Minibinder design review: an ACT domain-containing protein

The target is an ACT domain-containing protein from Bacillota.

Target sequence: MSNEEKYLLVEESIAPDIFKKVLEAKKYLATGKARNSSEAVRLADISRSAFYKYKDRVMEYNSNASGNIVTFYLTMEDIPGVLSSVINHLAEYGANILTINQNIPSDGIAAVTVSIRMTDVTLEEQPLMQRLRDLHGVVQVSKVS

Starting binder sequence: SRKLTLAEFFALLDYLARNGEVKEARRLVRRFERDNPDVEELPLRPYPNGLWDITLTMRPESR

Predicted structure:
Amino acid sequence: MSNEEKYLLVEESIAPDIFKKVLEAKKYLATGKARNSSEAVRLADISRSAFYKYKDRVMEYNSNASGNIVTFYLTMEDIPGVLSSVINHLAEYGANILTINQNIPSDGIAAVTVSIRMTDVTLEEQPLMQRLRDLHGVVQVSKVS
Amino acid sequence: SRKLTLAEFFALLDYLARNGEVKEARRLVRRFERDNPDVEELPLRPYPNGLWDITLTMRPESR
Repeated sequence: MSNEEKYLLVEESIAPDIFKKVLEAKKYLATGKARNSSEAVRLADISRSAFYKYKDRVMEYNSNASGNIVTFYLTMEDIPGVLSSVINHLAEYGANILTINQNIPSDGIAAVTVSIRMTDVTLEEQPLMQRLRDLHGVVQVSKVS
Repeated sequence: SRKLTLAEFFALLDYLARNGEVKEARRLVRRFERDNPDVEELPLRPYPNGLWDITLTMRPESR
């Protein structure tokens, strides 16, 4: 994104129904209740054109009592640079790191728990998790609620 | 000179750990804590196989 985006925080009860249906369709895809966007939009009762028009512009606001703190559990290969690469990517995504716990590697695999605070309420967890899974040396990434 | 970033700190710590440099690793941790007052104490526990675990916690109000 080269330009800043401006967002409104809207109470769900007054949001247009089309936005809520777009969020439902996104959830069906994320949870596996829909295998593809055609099935997701059918289940949510919206057109494909409406879905693609709004899918990157409407997001669910998630906040917890600690102000958007998310904890990830990762396993990574015991090779140089993997953890530092994870830390750099978290910072680039807009995540402030609050805690890191790295356990002793066993059989070439290190377990790491990381707690972060998102700097922007619009940042979503799932794209971040996928980017982390794609890093060299990262084996598994899961959310710890 | 400038402070180490968190990523730089963990990269250096990993290097020292892999080379069995326990004294240098402990010096690095003390230096990082001194330079970053928002960091809580880090337990650094070396094991006989030259590996160790580490926990870092940032104070909630730090930036």

All structures and binding outcomes here are computed predictions, with no experimental measurement behind them.

The first candidate changes Phe10 to Tyr. With this mutation in place, the binder is predicted to underperform the starting design, which remains the working design. Phe10, on the binder's first helix, rests against the target's Leu83, Ile87 and Ile100. The variant cannot be placed reliably, but these hydrocarbon side chains would offer its new hydroxyl no hydrogen-bond partner.

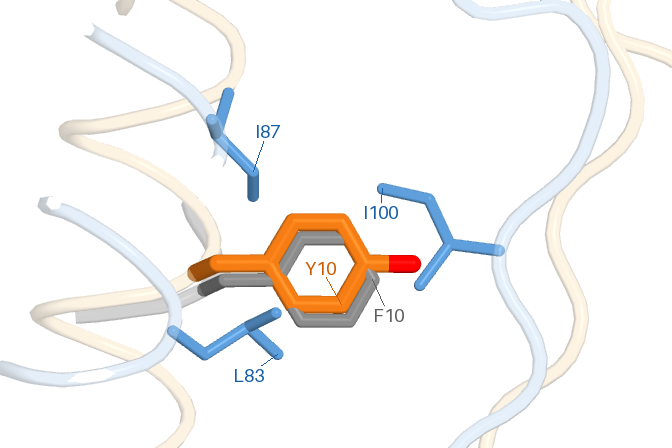
Phe10 to Tyr beside target Leu83, Ile87 and Ile100, with the old side chain gray, the new one orange and target residues blue. Only one of the repeated predictions is pictured each time, with dashes for its possible hydrogen bonds; the description keeps to bonds found in a majority of the models.

The binder bearing Asp53 to Ser is expected to engage the target about as tightly as the working design does. Both residues lie against the target's Asn103 from the binder's second strand, so the negative charge seems dispensable. The mutation is not carried forward.

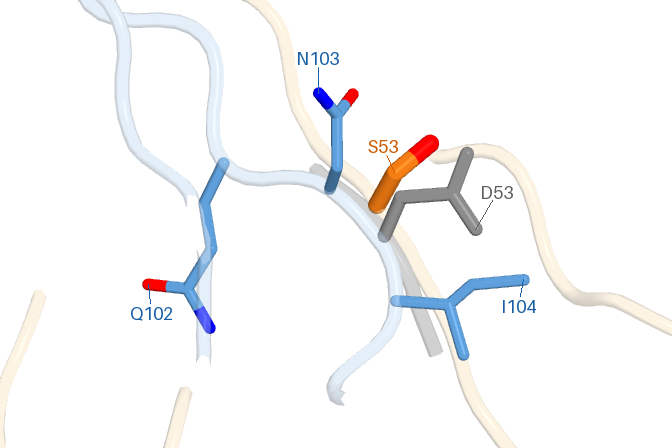
Asp53 to Ser beside target Gln102, Asn103 and Ile104.

With Phe10 to His, the binder is predicted to grip the target far worse. No dependable complex emerges. Histidine keeps a flat ring but is smaller and more polar, probably a poor match for the target's Leu83, Ile87 and Ile100.

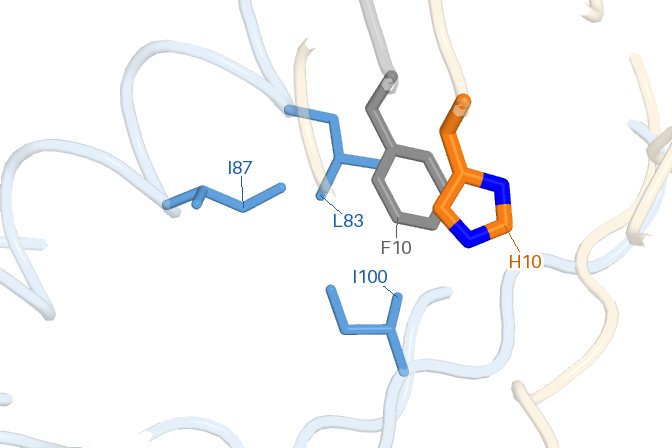
Phe10 to His, overlaid on the earlier pose, with target Leu83, Ile87 and Ile100.

Against the working design, Phe10 to His with Met58 to Leu is predicted to leave a far poorer binder. Met58 touches the target's Leu98 and shares a backbone hydrogen bond with it. The variant's position is uncertain, and since His10 alone is also very costly, little can be said about Leu58.

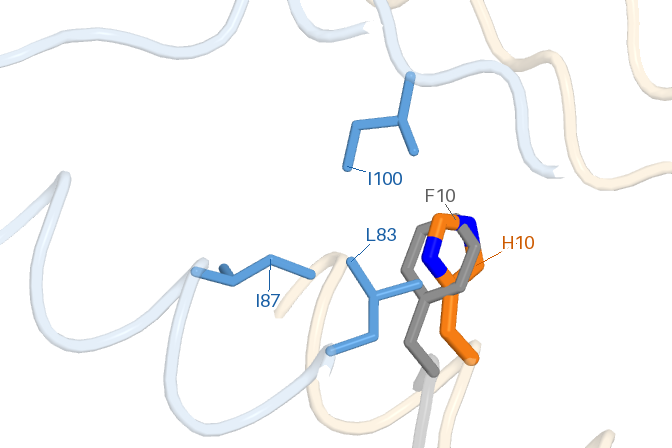
Phe10 to His, overlaid on the earlier pose, with target Leu83, Ile87 and Ile100.

For Arg18 to Tyr with Thr55 to Leu, predicted affinity is greatly diminished. Arg18 forms a salt bridge with the target's Asp78, hydrogen bonds to the backbone of Asp78 and Ile79, and touches Pro80. Binder Thr55 hydrogen bonds to target Asn101. The variant has no trustworthy placement, but tyrosine lacks the charge and leucine the hydroxyl, so either could be responsible.

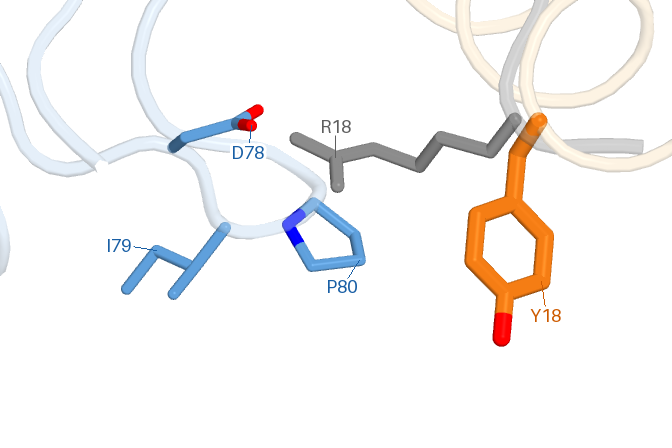
Arg18 to Tyr, overlaid on the earlier pose, with target Asp78, Ile79 and Pro80.

The binder with Leu51 to Lys and Thr55 to Ser should, by prediction, bind the target more avidly, and it becomes the working design. Lysine keeps leucine's contacts with the target's Ile104 and Pro105, and serine keeps the hydrogen bond to target Asn101. The unchanged contacts do not explain the gain, and neither mutation can be credited alone.

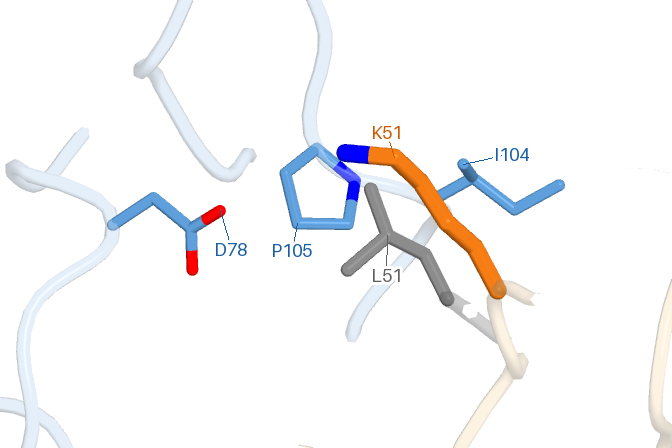
Leu51 to Lys beside target Asp78, Ile104 and Pro105.

With Ile54 to Val in place, the binder is predicted to outperform the working design, and it takes over that role. Both residues make a backbone hydrogen bond with the target's Gln102. Valine is shorter but retains the branching that suits a strand. The contacts give no clear reason for the improvement.

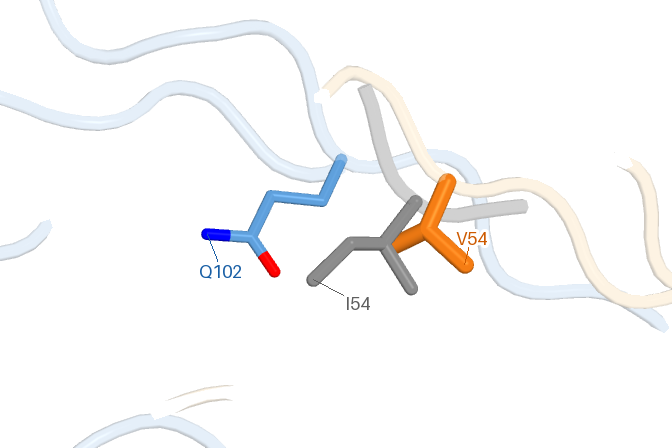
Ile54 to Val beside target Gln102.

The binder bearing Trp52 to Tyr and Asp53 to Ser is expected to engage the target far more tightly, and both mutations are carried forward. Trp52 only grazes the target's Gln102, Asn103 and Ile104, whereas Tyr52 lies against Gln102 and forms a hydrogen bond with it involving backbone. Ser53 stays against target Asn103 but lacks the bond that Asp53 makes to the Ile104 backbone in the preceding design.

Nearby, binder Val54 and Ser55 gain side-by-side contact with target Gln102 and Asn101 respectively, while binder Lys51 leaves target Pro105. The strand appears to settle more closely against the target. Ser53 alone was neutral earlier, which points toward Tyr52, but that was in a different background and the pair may act together.

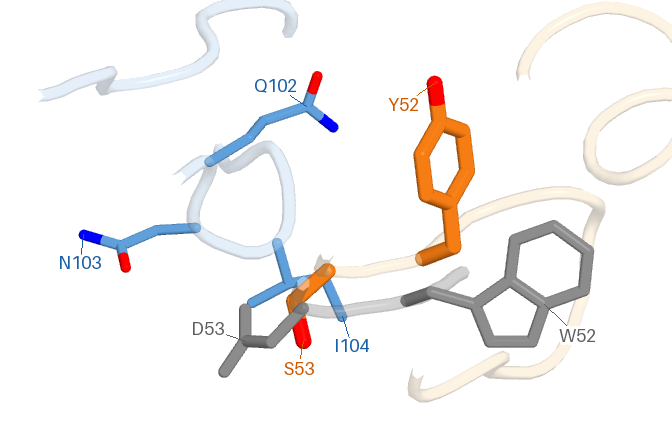
Trp52 to Tyr and Asp53 to Ser beside target Gln102, Asn103 and Ile104.

With Tyr52 to Phe and Val54 to Ser, the binder is predicted to grip the target far worse. Both original residues touch and hydrogen bond to the target's Gln102, and the variant yields no reliable arrangement. Losing tyrosine's hydroxyl may matter, as may replacing valine with a small polar residue that favors strands less. The two effects cannot be separated.

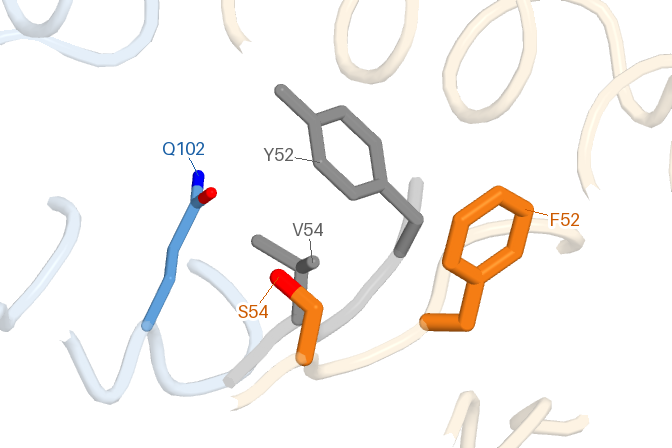
Tyr52 to Phe and Val54 to Ser beside target Gln102.

Against the current working design, Phe10 to Tyr is predicted to leave a far poorer binder. The binding mode is again unresolved. The remodelled strand apparently does not compensate for a hydroxyl among the target's Leu83, Ile87 and Ile100.

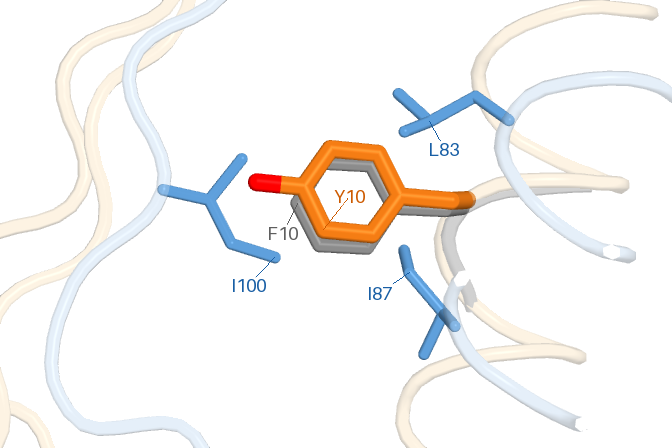
Phe10 to Tyr beside target Leu83, Ile87 and Ile100.

For Leu56 to Tyr, predicted affinity improves, making this candidate the working design. Leucine's contact is confined to the target's Ile100. Tyrosine keeps that contact and the backbone hydrogen bond to Ile100, and also reaches along the target strand to Ile97, Leu98 and Thr99. This broader coverage plausibly outweighs a loosening of binder Ser55 against target Asn101, where the hydrogen bond persists.

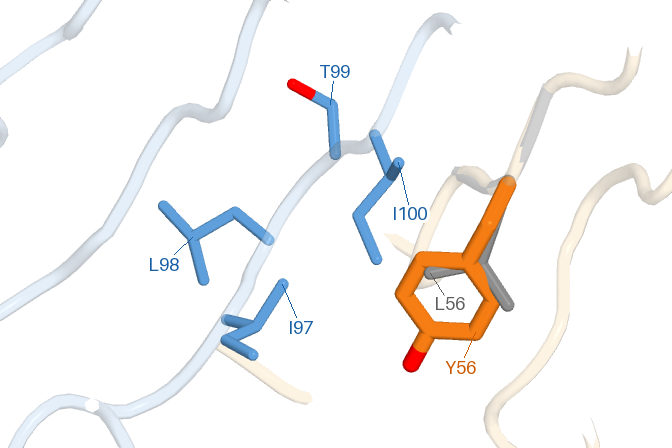
Leu56 to Tyr beside target Ile97, Leu98, Thr99 and Ile100.

The binder with Ala7 to Glu and Tyr56 to Phe is expected to bind the target far less avidly. Ala7, which by now rests against the target's Ile87 and Asn88, gives way to a glutamate touching Ser84 and Asn88. Phe56 retains target Thr99, Ile100 and the backbone bond but no longer reaches Ile97 or Leu98. Binder Val54 also loses its close fit with target Gln102. A charge beside hydrophobic Ile87 and the shorter reach of Phe56 are both plausible causes.

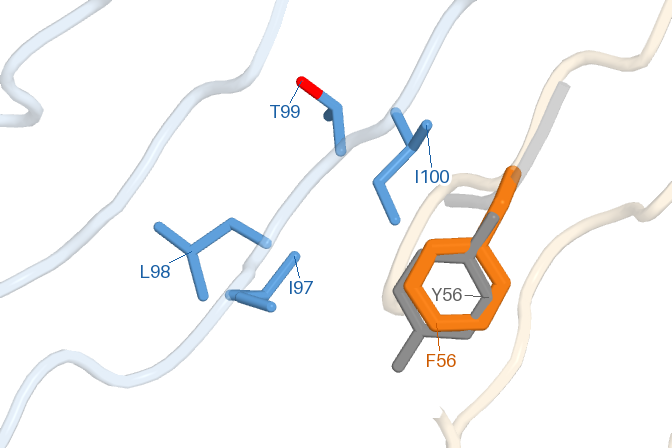
Tyr56 to Phe beside target Ile97, Leu98, Thr99 and Ile100.

With Phe10 to Tyr in place alongside Tyr56, the binder is predicted to fall far short of the working design. The contacts with target Leu83, Ile87 and Ile100 give way to an uncertain complex. The consistent result across backgrounds suggests that the mismatch is local to this hydrophobic site.

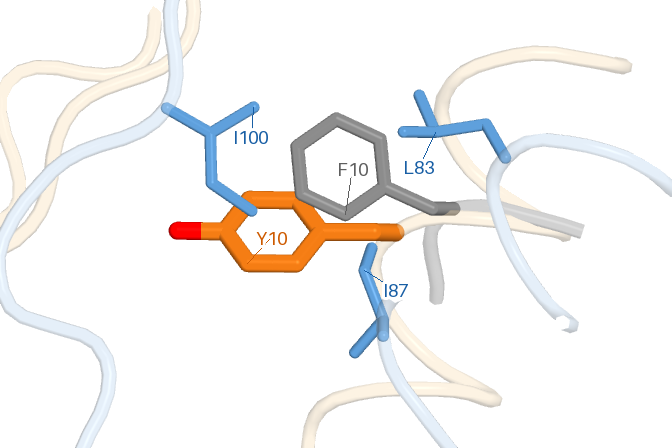
Phe10 to Tyr beside target Leu83, Ile87 and Ile100.

The binder bearing Leu6 to Thr and Phe10 to His is expected to engage the target far less tightly. Leu6 covers the target's Ile87 and Ile97, a helical turn from Phe10, so both mutations put smaller, polar groups on the same oily patch. No convincing placement results. Given the earlier cost of His10, the effect of Thr6 remains unknown.

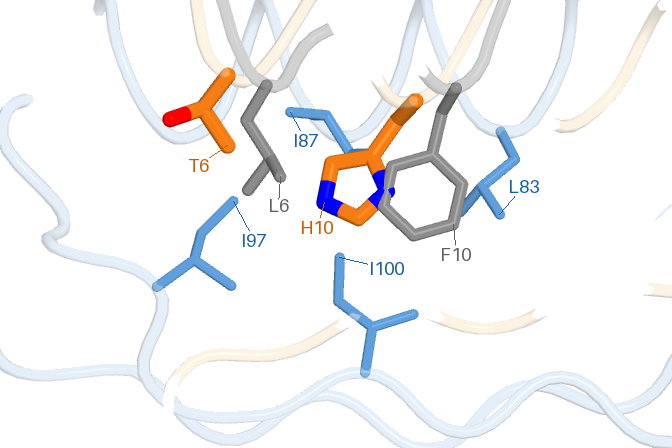
Leu6 to Thr and Phe10 to His, overlaid on the earlier pose, with target Leu83, Ile87, Ile97 and Ile100.

With Tyr52 to Ser, the binder is predicted to grip the target far worse. The variant cannot be positioned with confidence. This mutation isolates position 52 and suggests that a hydroxyl alone is insufficient, presumably because serine lacks the ring's reach and surface against the target's Gln102.

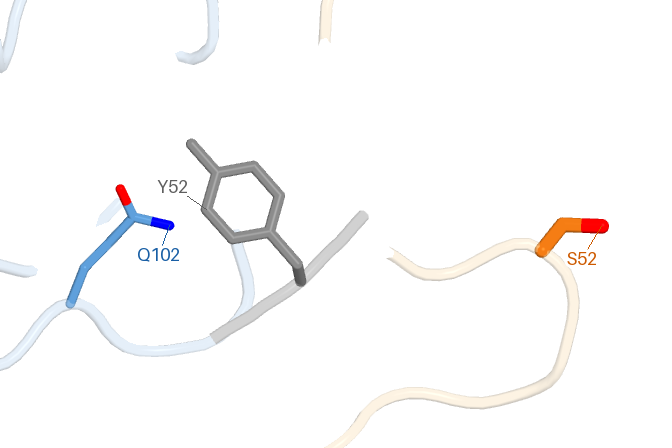
Tyr52 to Ser, overlaid on the earlier pose, with target Gln102.

Against the working design, Arg63 to Lys is predicted to leave a poorer binder. Arg63, at the binder's C-terminus, leans on the target's Leu98, while lysine finds no lasting contact. Binder Val54 also loosens against target Gln102. Since the charge is preserved, arginine's length and flat end group may be what helps.

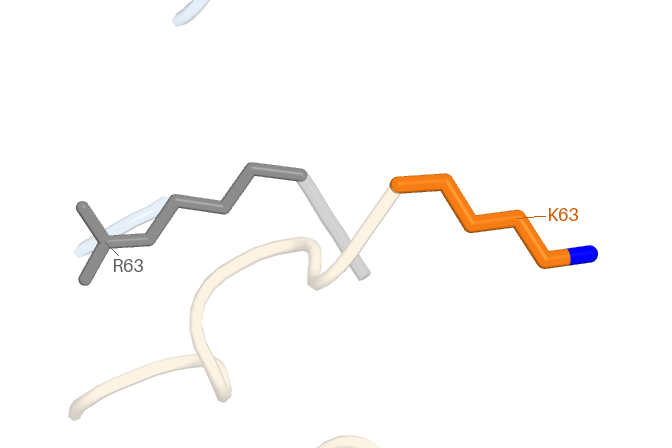
Arg63 to Lys, with the old binder overlaid on the new pose and no target residue near enough to draw.

For Leu6 to Phe with Ser55 to Asn, predicted affinity drops sharply. The variant has no well-defined position on the target. A rigid ring might crowd the target's Ile87 and Ile97 where leucine fits, and asparagine might not reproduce serine's hydrogen bond to target Asn101. Neither explanation is tested alone.

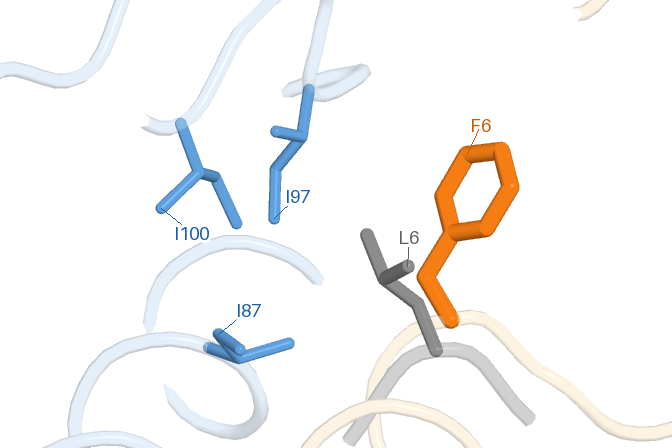
Leu6 to Phe beside target Ile87, Ile97 and Ile100.

The binder with Ala11 to Leu and Tyr52 to Leu should bind the target far less avidly, according to the prediction. Leu11 makes fuller contact with the target's Ser84 than alanine does, but Leu52 gives up the hydrogen bond and contact with target Gln102 and finds no stable replacement.

The rest of the interface shifts too. Binder Ala7 trades target Asn88 for contact and a backbone hydrogen bond with Ser84, and binder Tyr15 meets target Pro80. Binder Arg18 loses its bond to the target's Ile79 backbone, and binder Lys51 leaves target Ile104. Losing Tyr52 is a likely cause, given the serine result, though Leu11 may also displace the helix.

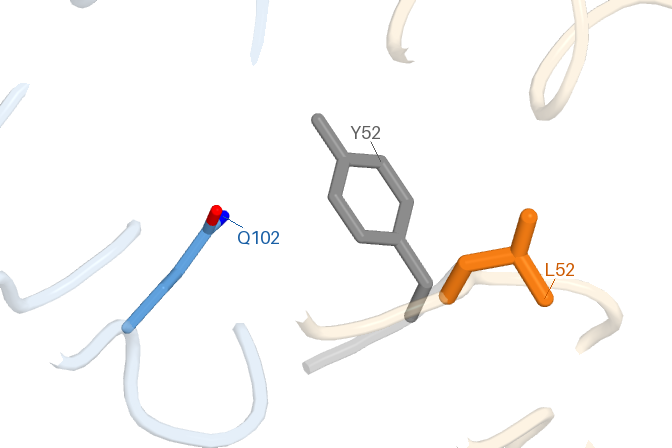
Tyr52 to Leu beside target Gln102.

With Asp14 to Pro and Arg18 to Phe in place, the binder is predicted to underperform the working design by a wide margin. Asp14 only brushes the target's Pro80 and Gly81, but proline within a helix tends to distort it. Phenylalanine cannot supply arginine's salt bridge to target Asp78 or its bond to the Ile79 backbone. The complex is too uncertain to show which matters more.

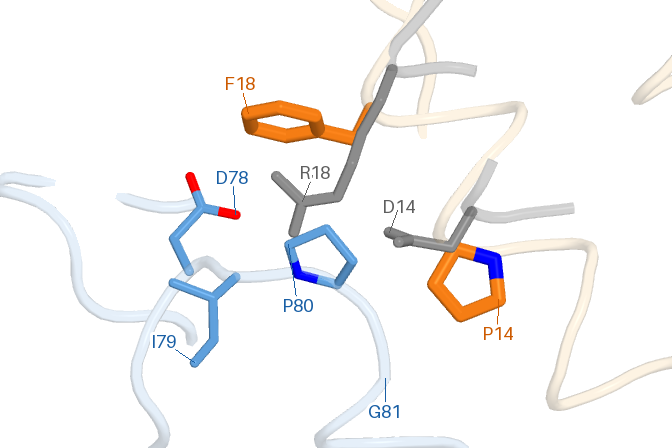
Asp14 to Pro and Arg18 to Phe, overlaid on the earlier pose, with target Asp78, Ile79, Pro80 and Gly81.

The best design overall is the working design established by Leu56 to Tyr. It carries Lys51, Tyr52, Ser53, Val54, Ser55 and Tyr56, all on the second strand. It is predicted to bind far better than the starting design, with a confidently modelled interface.

Final binder sequence: SRKLTLAEFFALLDYLARNGEVKEARRLVRRFERDNPDVEELPLRPYPNGKYSVSYTMRPESR

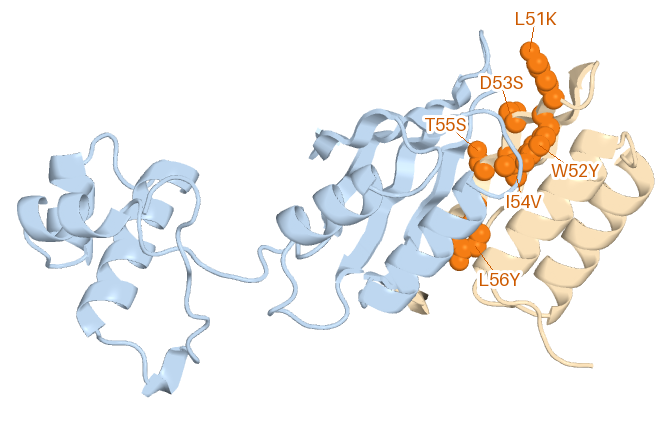
The final complex, with the target pale blue, the binder pale orange and side chains that differ from the start as orange spheres.

The predictions favor a binder that covers the target's hydrophobic patch with a helix and pairs a strand with its Leu98 to Gln102 segment. On the helix, they favor Phe10 against target Leu83, Ile87 and Ile100, and consistently disfavor tyrosine or histidine there. Leu6 over target Ile87 and Ile97, a small Ala7, and a positively charged Arg18 at target Asp78 are worth keeping, although their replacements appear only in combinations. The same caveat applies to avoiding proline at binder position 14.

On the strand, the predictions favor backbone hydrogen bonds from binder Val54, Tyr56 and Met58 to target Gln102, Ile100 and Leu98. Tyrosine is preferred at binder position 52, against target Gln102, and at 56, where it extends to target Ile97 and Leu98. Every candidate that replaces either tyrosine is predicted to bind much worse. Serine or threonine at binder position 55 supplies a hydrogen bond to target Asn101, while positions 51 and 53 appear more tolerant. At the binder's C-terminus, the predictions favor arginine over lysine beside target Leu98.